Redesigning an antibody against very short patch repair endonuclease

The target, a bacterial very short patch repair endonuclease: MDKFSTTKRSEIMAQIRAKDTKPEKIVRSLLHKMGFRFRIHRSDLPGTPDIVLPRHKTIIFVHGCFWHFHEGCKEAILPKTNTEYWREKLYKNIKRDQINNQELEKIGWNVLEIWECEIQDLRILSTKIKENIKI

The starting antibody Fv: VH: EVQLVESGGGLVQPGGSLRLSCAASGFSIELYYIHWVRQAPGKGLEWVARIDSHKGDTRYADSVKGRFTISADTSKNTAYLQMNSLRAEDTAVYYCSRSGKNYPRAFRVWGQGTLVTVSS VL: DIQMTQSPSSLSASVGDRVTITCRASQDIFLNLAWYQQKPGKAPKLLIYSVDTLQSGVPSRFSGSRSGTDFTLTISSLQPEDFATYYCQQDRDGISTFGQGTKVEIK

Co-folded model of the target and the binder:
């Protein structure tokens, strides 16, 4: 049985599915300061990307570290209680992300994943963005 | 292009020291883990060490802990493996490799390797 | 520490054969399992990551699967270019471990 409260799970799920999250706003602000033009929340593309840079043929996903299981991050620890339930949930999310990325790449998009824990160091995040943008 | 090039291999006597270099081009080593993986003649792959050059975090295989030190110079975009107190069983081709810091973590970029021979 | 027990150590097969290689992890490694191909004198090449996701450019005859802590690489129809040594690899807790390898030879 899952020992997380129903309220906490509902809050987690709402955070994951919400658009214009705090990490997304920080990434968009950084992109704007760097001089990029972008579109948001393209539902016509696999994965409904958070941010799209059409001029640079680049997709940016901004992922929560727990739900998308950013291993190595302190937020991405597989719960010790109800472990098989969480394993299945996180496995499906990880595989869906990989499938979406592969589908986007097949149709010519470059895909960049930004994790919520990465917004803490804007210098390194700027370097990551610049290195992953198509000319 | 994304590339890793190892150098610094050679012949060294037991108890000696050697320093390997892994020069990266086409990407910033701060964004990735850099690993050393070795392969003794006719044997399998053995992971040796890795570094997060942004945070300064390192990890080592038990077989080399205390004798080898992985380091990086981000201004030169180069990682290093300082090998001290070398033993015959350290004889191998040493590869450097790049992995992401994020899941899924896999070794996608490899150098061509540099041979280290420890022999009297 | 996590041990990866790979079997068989070698096998002989013909072009067109279905080939299966197995790795067993000593502990739960979640999805942190990759497969590599290595030809003599070359660096390893990534085939599969996250248990069953093909690396870009890898032919669809390669597949991966998992049952608990047992992991399998399958080549559905062996081709001449597939004669090589294969390794499984886990990376959990920041320490990586390879299986001992499986050499696939021409029968």
């Amino acid at each position: 049985m899952d020992k997380f409260s129903t309220t906490k799970r509902s809050e987690i799920m709402a955070q994951i599915r919400a658009k214009d999250t705090k990490p997304e706003k920080i990434v968009r602000s950084l992109l704007h300061k760097m001089g990029f033009r972008f579109r948001i929340h393209r539902s016509d593309l696999p994965g409904t990307p958070d941010i799209v840079l059409p001029r640079h043929k680049t997709i940016i996903f901004v992922h929560g570290c727990f739900w998308h299981f950013h291993e190595g991050c302190k937020e991405a620890i597989l719960p010790k209680t109800n472990t098989e339930y969480w394993r299945e949930k996180l496995y499906k999310n990880i595989k869906r992300d990989q499938i979406n990325n592969q589908e986007l790449e097949k149709i010519g998009w470059n895909v960049l994943e930004i994790w919520e824990c990465e917004i803490q160091d804007l210098r390194i995040l700027s370097t990551k963005i610049k290195e992953n943008i198509k000319i | 292009e994304v590339q890793l090039v190892e150098s610094g291999g050679g012949l060294v006597q037991p108890g000696g020291s050697l320093r390997l270099s892994c020069a990266a081009s086409g990407f910033s080593i701060e964004l990735y883990y850099i690993h050393w993986v070795r392969q003794a003649p006719g044997k399998g792959l053995e992971w040796v060490a890795r570094i997060d050059s942004h945070k300064g975090d390192t990890r080592y295989a038990d077989s080399v802990k205390g004798r080898f030190t992985i380091s990086a110079d981000t201004s030169k975009n180069t990682a290093y493996l300082q090998m001290n107190s070398l033993r015959a069983e350290d004889t191998a081709v040493y590869y450097c490799s790049r992995s992401g810091k994020n899941y899924p973590r896999a070794f996608r970029v490899w150098g061509q390797g540099t041979l280290v021979t420890v022999s009297s | 520490d996590i041990q990866m027990t790979q079997s068989p150590s070698s096998l002989s097969a013909s072009v067109g054969d279905r080939v299966t290689i197995t790795c067993r992890a000593s502990q739960d490694i979640f999805l942190n399992l990759a497969w590599y191909q290595q030809k003599p004198g070359k660096a390893p090449k990534l085939l599969i990551y996250s248990v069953d996701t093909l690396q870009s450019g890898v032919p669809s005859r390669f597949s991966g699967s998992r049952s608990g802590t047992d992991f399998t690489l399958t080549i559905s129809s062996l081709q001449p270019e597939d004669f090589a040594t294969y390794y499984c690899q886990q990376d959990r807790d920041g320490i990586s471990t390879f299986g001992q390898g499986t050499k696939v030879e021409i029968k």

The site ran from a loop carrying F69, H70 and E71 to a helix bearing R87, Y91, I94, K95 and Q98, and across W115 to a second helix with R123, I124 and E131. The light chain covered the first helix, heavy CDR-H1 and CDR-H2 lay around the second, and CDR-H3 reached the middle. Antibody residues are marked heavy or light and numbered sequentially along each chain; unmarked residues belong to the target.

Nothing was measured: every structure and outcome here is a computer prediction. Each mutant was made from, and compared with, the working design, meaning the best one so far.

Heavy L31E + light Y49F + light T53Y was predicted to be neutral. The antibody shifted, and heavy E31 had no steady partner where the leucine had rested on I124, T127, K128 and E131. Light Y53 traded hydrogen bonds to K95 and Q98 for packing against I99, while light F49 met Q102. New CDR-H3 contacts may have offset the losses, but the starting design stayed in place.

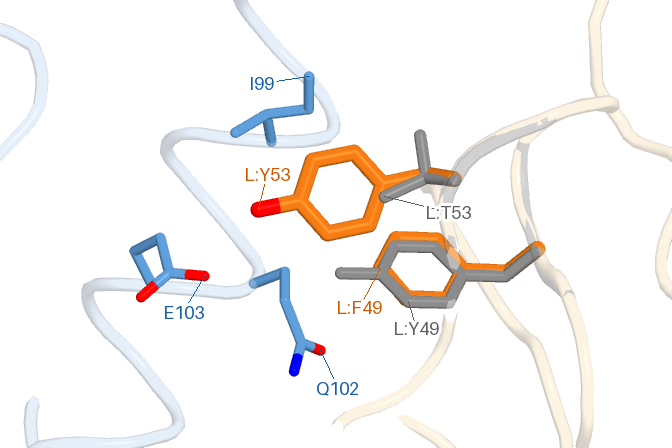
Light T53Y and Y49F near I99, Q102 and E103, with old side chains gray, new ones orange and target residues blue. The close-ups each come from a single predicted structure, whose polar contacts are dashed; only those that persist from model to model count as bonds in the text.

Heavy E30W + heavy R105Q + light F30L was predicted to bind much more weakly, and no reliable pose emerged. Heavy E30 had formed a salt bridge with R123, heavy R105 another with E71, and light F30 had lain against F69, R87 and I94. Removing those charges and shrinking the ring could each have contributed.

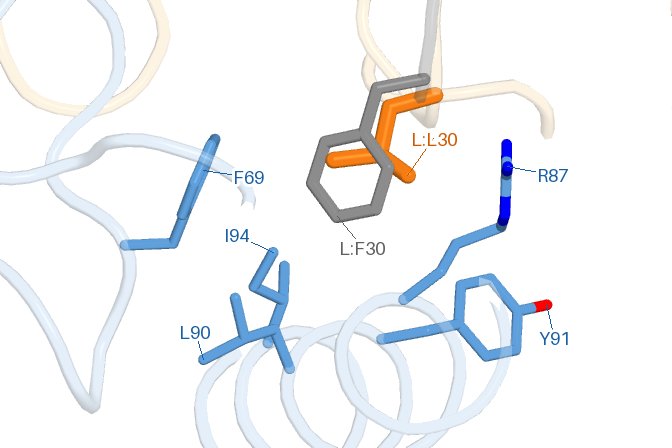
Light F30L beside F69, R87, Y91 and I94.

For heavy F27T + heavy Y103L, the predicted effect was negligible. Heavy T27, in CDR-H1, hydrogen-bonded to E131, which the phenylalanine had only grazed. Heavy L103, in CDR-H3, kept the tyrosine's contact with E71 but lost I94, so the aromatic ring seemed dispensable there. Neither change was kept.

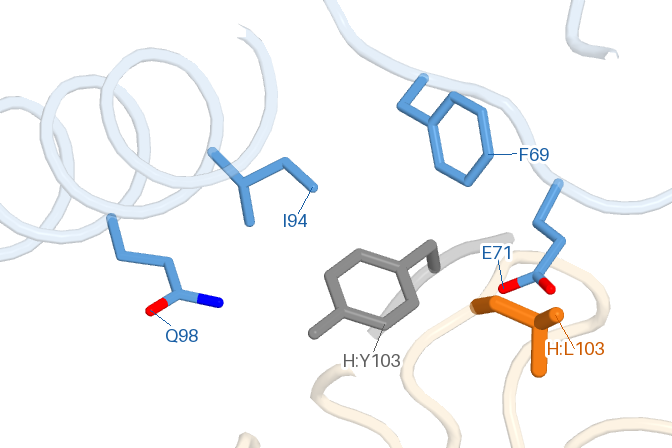
Heavy Y103L among F69, E71, I94 and Q98.

Heavy L31F + light D52L was strongly disfavored by the calculation, which could not place the antibody with confidence. Light D52, in CDR-L2, had a hydrogen bond to Y91 and a salt bridge to K95, and leucine can make neither. Phenylalanine may also have been too bulky for heavy L31's place against the I124 helix.

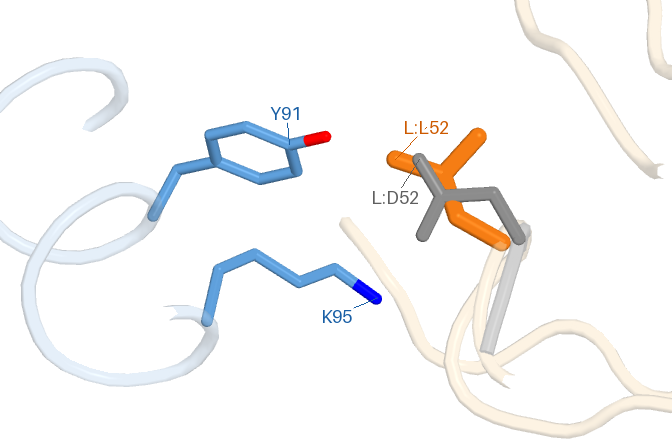
Light D52L overlaid on the earlier pose, next to Y91 and K95.

Heavy L31F + heavy R105K + light D91F was predicted to be highly deleterious, again without a dependable pose. The lysine preserved the charge facing E71, whereas light D91F put a large ring where a small acid had just brushed that residue. The recurrence of heavy L31F cast suspicion on it, though it was never tested alone.

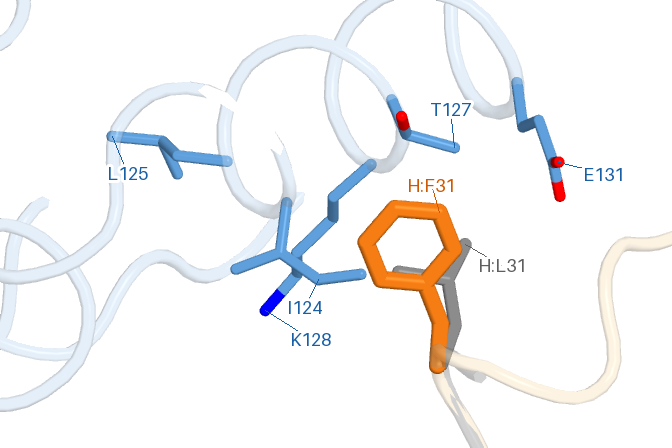
Heavy L31F overlaid on the earlier pose, with I124, T127, K128 and E131.

The predicted effect of heavy L31N + heavy N102W + light F30L was sharply negative. With no trustworthy pose, only the old contacts offered clues. Heavy L31 and light F30 had both supplied nonpolar packing, and heavy N102 had hydrogen-bonded to H70 while touching W115. Tryptophan there meant a far larger side chain in the middle of the interface.

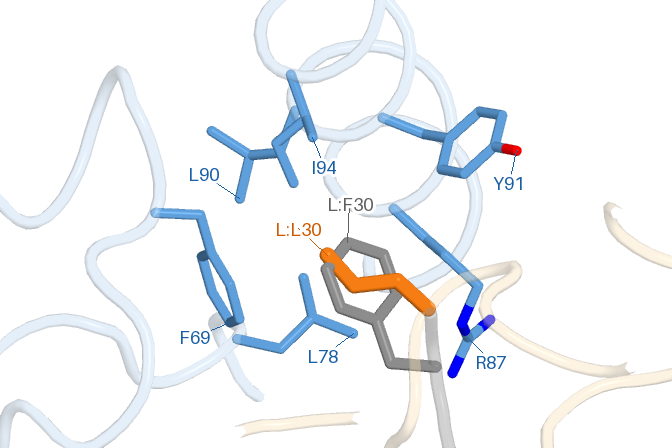
Light F30L with F69, L78, R87, L90, Y91 and I94.

Heavy N102S + light D28E was predicted to be harmless, though no improvement. The serine still sat against H70 and W115, hydrogen-bonding to W115 instead of H70. In CDR-L1, the longer glutamate kept the salt bridge to R87. Both changes preserved the local chemistry, which probably explains the tolerance, and neither was adopted.

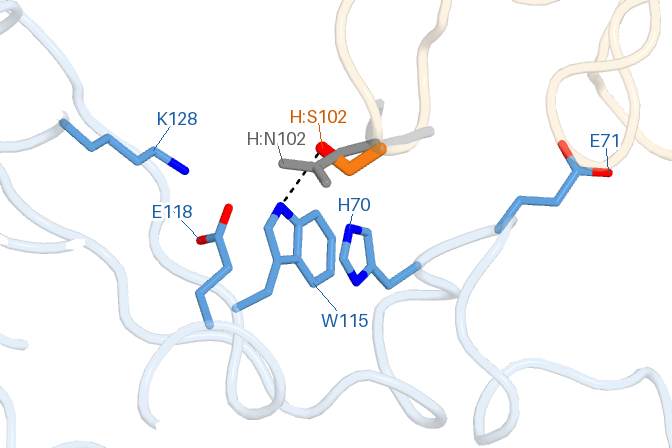
Heavy N102S near H70, W115 and E118.

Heavy Y103R + light N32Y + light D93N was predicted to bind more tightly and became the working design. The tyrosine at heavy 103 had only packed against E71 and I94. Arginine formed salt bridges with D97 and E113, hydrogen-bonded to the H68 backbone and lay against W115. Its long chain and positive tip appeared well matched to this acidic patch with an aromatic wall. Light Y32 exchanged a hydrogen bond to E71 for packing on F69 and E71, and light 93 had no steady contact before or after. The arginine offered the most visible explanation, but the three changes shared the credit.

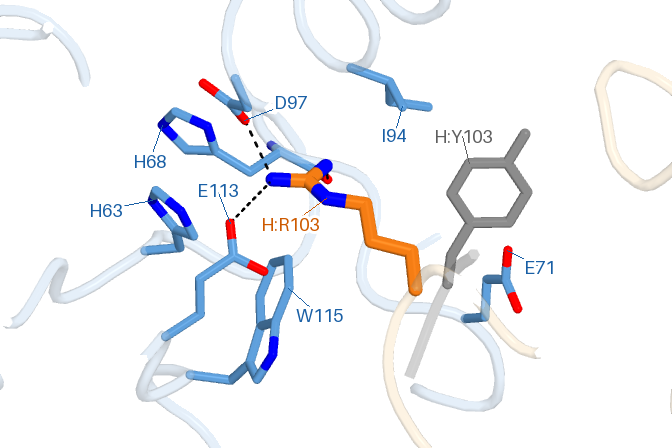
Heavy Y103R among H68, E71, D97, E113 and W115.

Heavy L31Y + light D28S was predicted to be very harmful. Light S28 lost the salt bridge to R87, and the antibody moved, leaving heavy Y31 against N110 instead of the I124 helix. Heavy S28 let go of E131 and heavy E30 of R123. The pair had disturbed both ends of the interface, so either change might have been responsible.

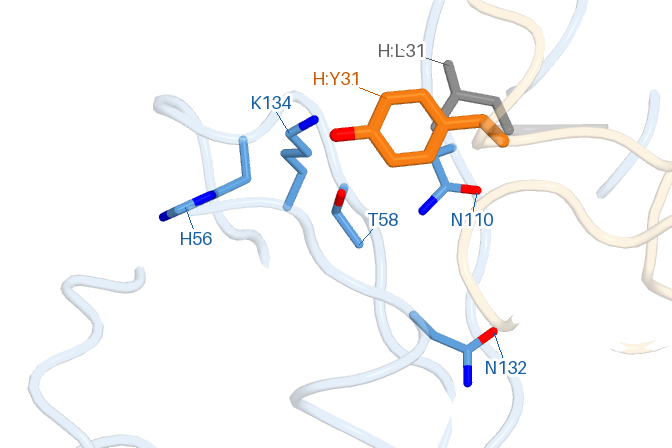
Heavy L31Y near H56, T58, N110 and N132, with the old binder overlaid on the new pose.

The calculation heavily disfavored heavy F27Y + heavy S28I + heavy R105I and found no convincing pose. Heavy F27 had scarcely reached E131, but heavy S28 had held it through both backbone and side chain, and isoleucine lacks the hydroxyl. The other isoleucine removed a positive charge beside E71. Putting greasy side chains next to these acids was a plausible cause.

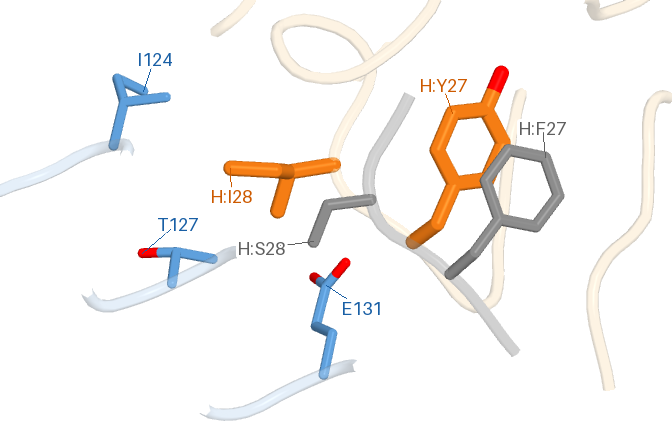
Heavy S28I and F27Y beside I124, T127 and E131.

Heavy K101S + light L31I was predicted to be beneficial, and both changes entered the working design. The CDR-H3 lysine had only skimmed H70 and E71, whereas with serine a backbone hydrogen bond to H70 appeared. Perhaps the smaller residue let the loop settle closer. Light I31 packed against Y91 and I94 as the leucine had, so its contacts revealed no separate contribution.

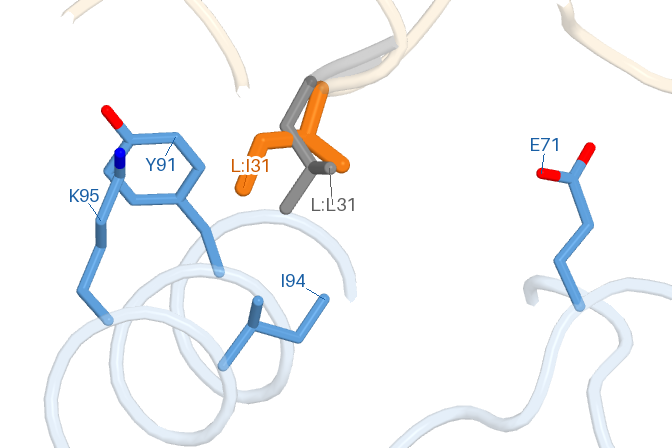
Light L31I next to Y91, I94 and K95.

Heavy S101K + heavy R105L + light R92K was predicted to bind more weakly. Restoring lysine at heavy 101 cost the bond to H70, and heavy L105 could not maintain the salt bridge to E71. Light K92, in CDR-L3, lost the arginine's faint contacts with E71 and L78. Heavy R103 also lost its hold on H68, suggesting that its fit depended on its neighbors.

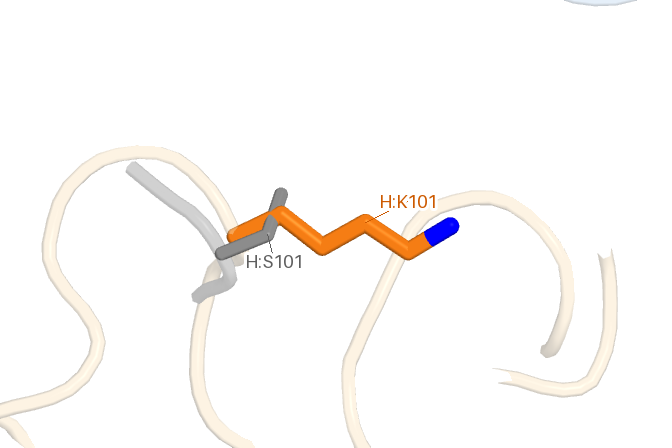
Heavy S101K, with no target residue close enough to be drawn.

For heavy S101K + heavy N102Y + light R92K, the predicted effect was negative. The backbone bond from heavy 101 disappeared again, and light K92 found no steady partner. Heavy N102 had by now been hydrogen-bonding to H70, W115 and E118, while the tyrosine merely leaned on H70. The loss of this polar network may have accounted for the decline.

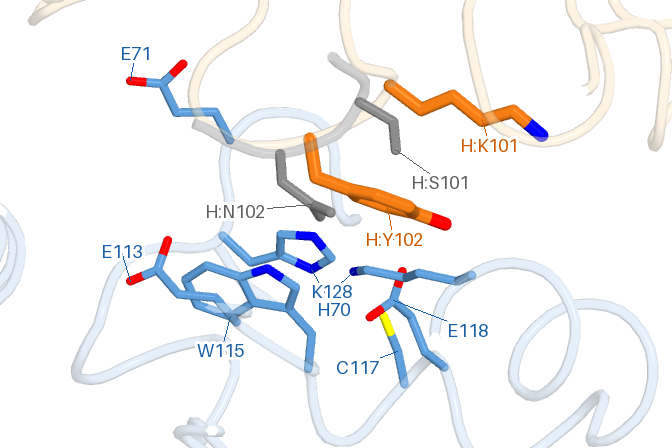
Heavy N102Y and S101K near H70, E71, W115 and E118.

Heavy N102Y + light T53D was predicted to be severely deleterious. The tyrosine packed against H70, W115 and K128 but made none of the asparagine's hydrogen bonds. Light D53 looked reasonable, turning a hydrogen bond with K95 into a salt bridge and keeping the bond to Q98. These contacts did not explain the size of the drop.

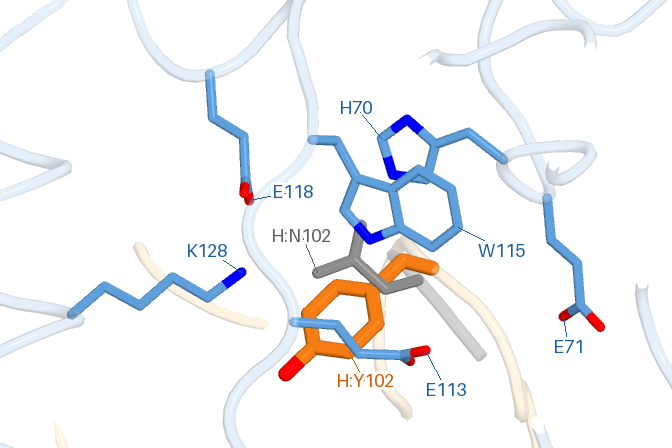
Heavy N102Y with H70, W115, E118 and K128.

Heavy N102Y + light R92K was disfavored by the calculation. Heavy Y102 retained only packing against W115, and light K92 again made no lasting contact. Heavy S101 was intact this time, so the pair could do predicted harm without the lysine at 101. The missing hydrogen bonds at heavy 102 were the likelier cause, although the tyrosine was never isolated.

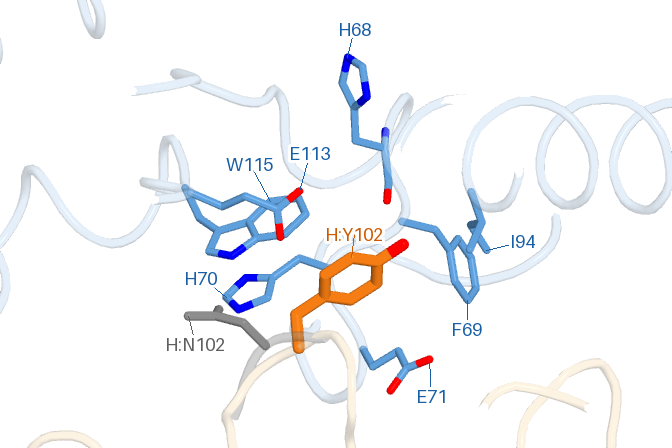
Heavy N102Y near H70, E71, E113 and W115.

Heavy N102F + heavy R105K + light Y32N was predicted to be neutral and was not carried forward. Heavy F102 left the asparagine's partners for L112, heavy K105 touched E71 without a salt bridge, and light N32 gave up the packing on F69. The contacts did not explain why such losses were tolerated. The result did show that the network at heavy 102 was not indispensable in every combination.

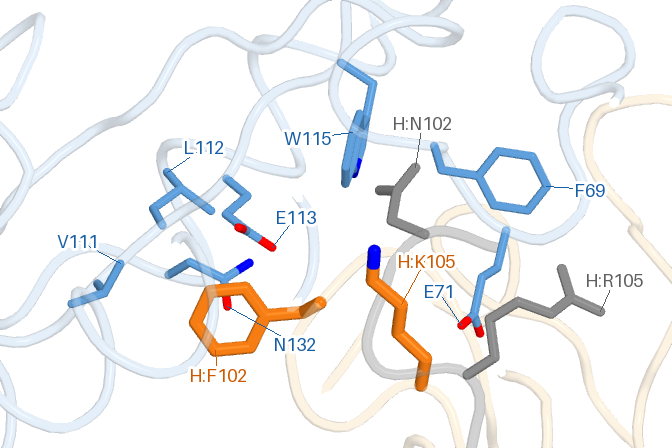
Heavy N102F and R105K near E71, L112 and W115, with the old binder overlaid on the new pose.

Heavy S28T + light D52N made little predicted difference, and the working design stood. Threonine kept the serine's hydrogen bonds to E131 and added contact with T127. Light N52 lost the bond to Y91 and replaced the K95 salt bridge with a hydrogen bond. A polar group thus seemed sufficient there, even without charge.

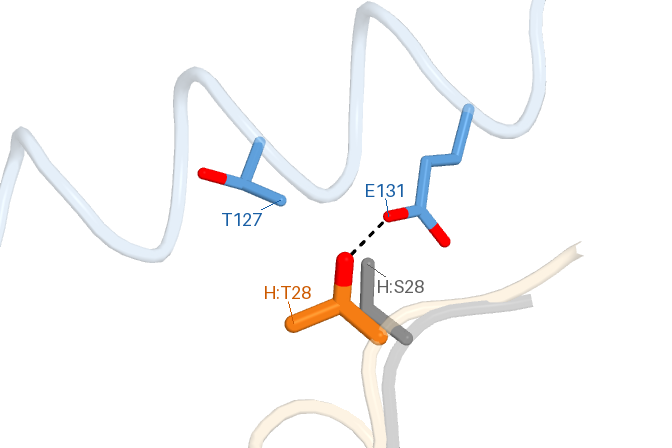
Heavy S28T beside T127 and E131.

The best design overall carried heavy K101S + heavy Y103R + light L31I + light N32Y + light D93N. It was predicted to bind much more tightly than the start, with moderate confidence in the modelled interface.

Its sequence: VH: EVQLVESGGGLVQPGGSLRLSCAASGFSIELYYIHWVRQAPGKGLEWVARIDSHKGDTRYADSVKGRFTISADTSKNTAYLQMNSLRAEDTAVYYCSRSGSNRPRAFRVWGQGTLVTVSS VL: DIQMTQSPSSLSASVGDRVTITCRASQDIFIYLAWYQQKPGKAPKLLIYSVDTLQSGVPSRFSGSRSGTDFTLTISSLQPEDFATYYCQQDRNGISTFGQGTKVEIK

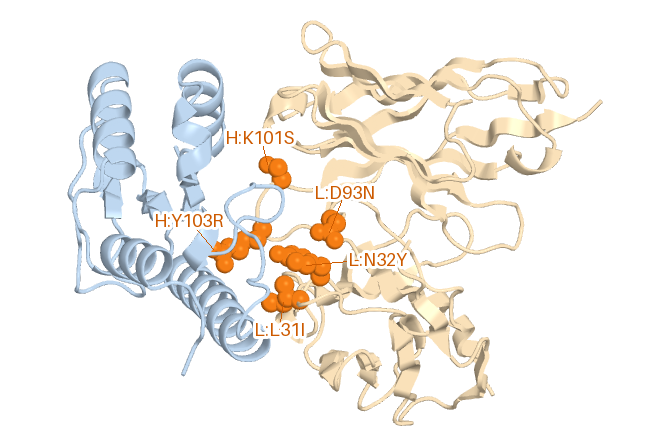
The final complex, with the target pale blue, the antibody pale orange and side chains that differ from the start as orange spheres.

In the middle of this site, the predictions favored arginine at heavy 103 reaching D97 and E113, serine at heavy 101 beside H70, a small polar residue at heavy 102 near W115, and a positive side chain at heavy 105 facing E71. On the light chain side, they favored nonpolar packing from light F30 and I31 against Y91 and I94, an acid at light 28 for R87, and polar groups at light 52 and 53 for K95 and Q98. Light Y32 added packing on F69 but appeared replaceable. At the other end, the favored arrangement had a small hydroxyl residue at heavy 28 for E131, glutamate at heavy 30 for R123, and leucine at heavy 31 against the I124 helix.

The predictions argued against aromatic rings at heavy 31, tyrosine or tryptophan at heavy 102, and greasy replacements for residues paired with the target's charges. Because every mutant combined changes, these preferences remain inferences about individual positions.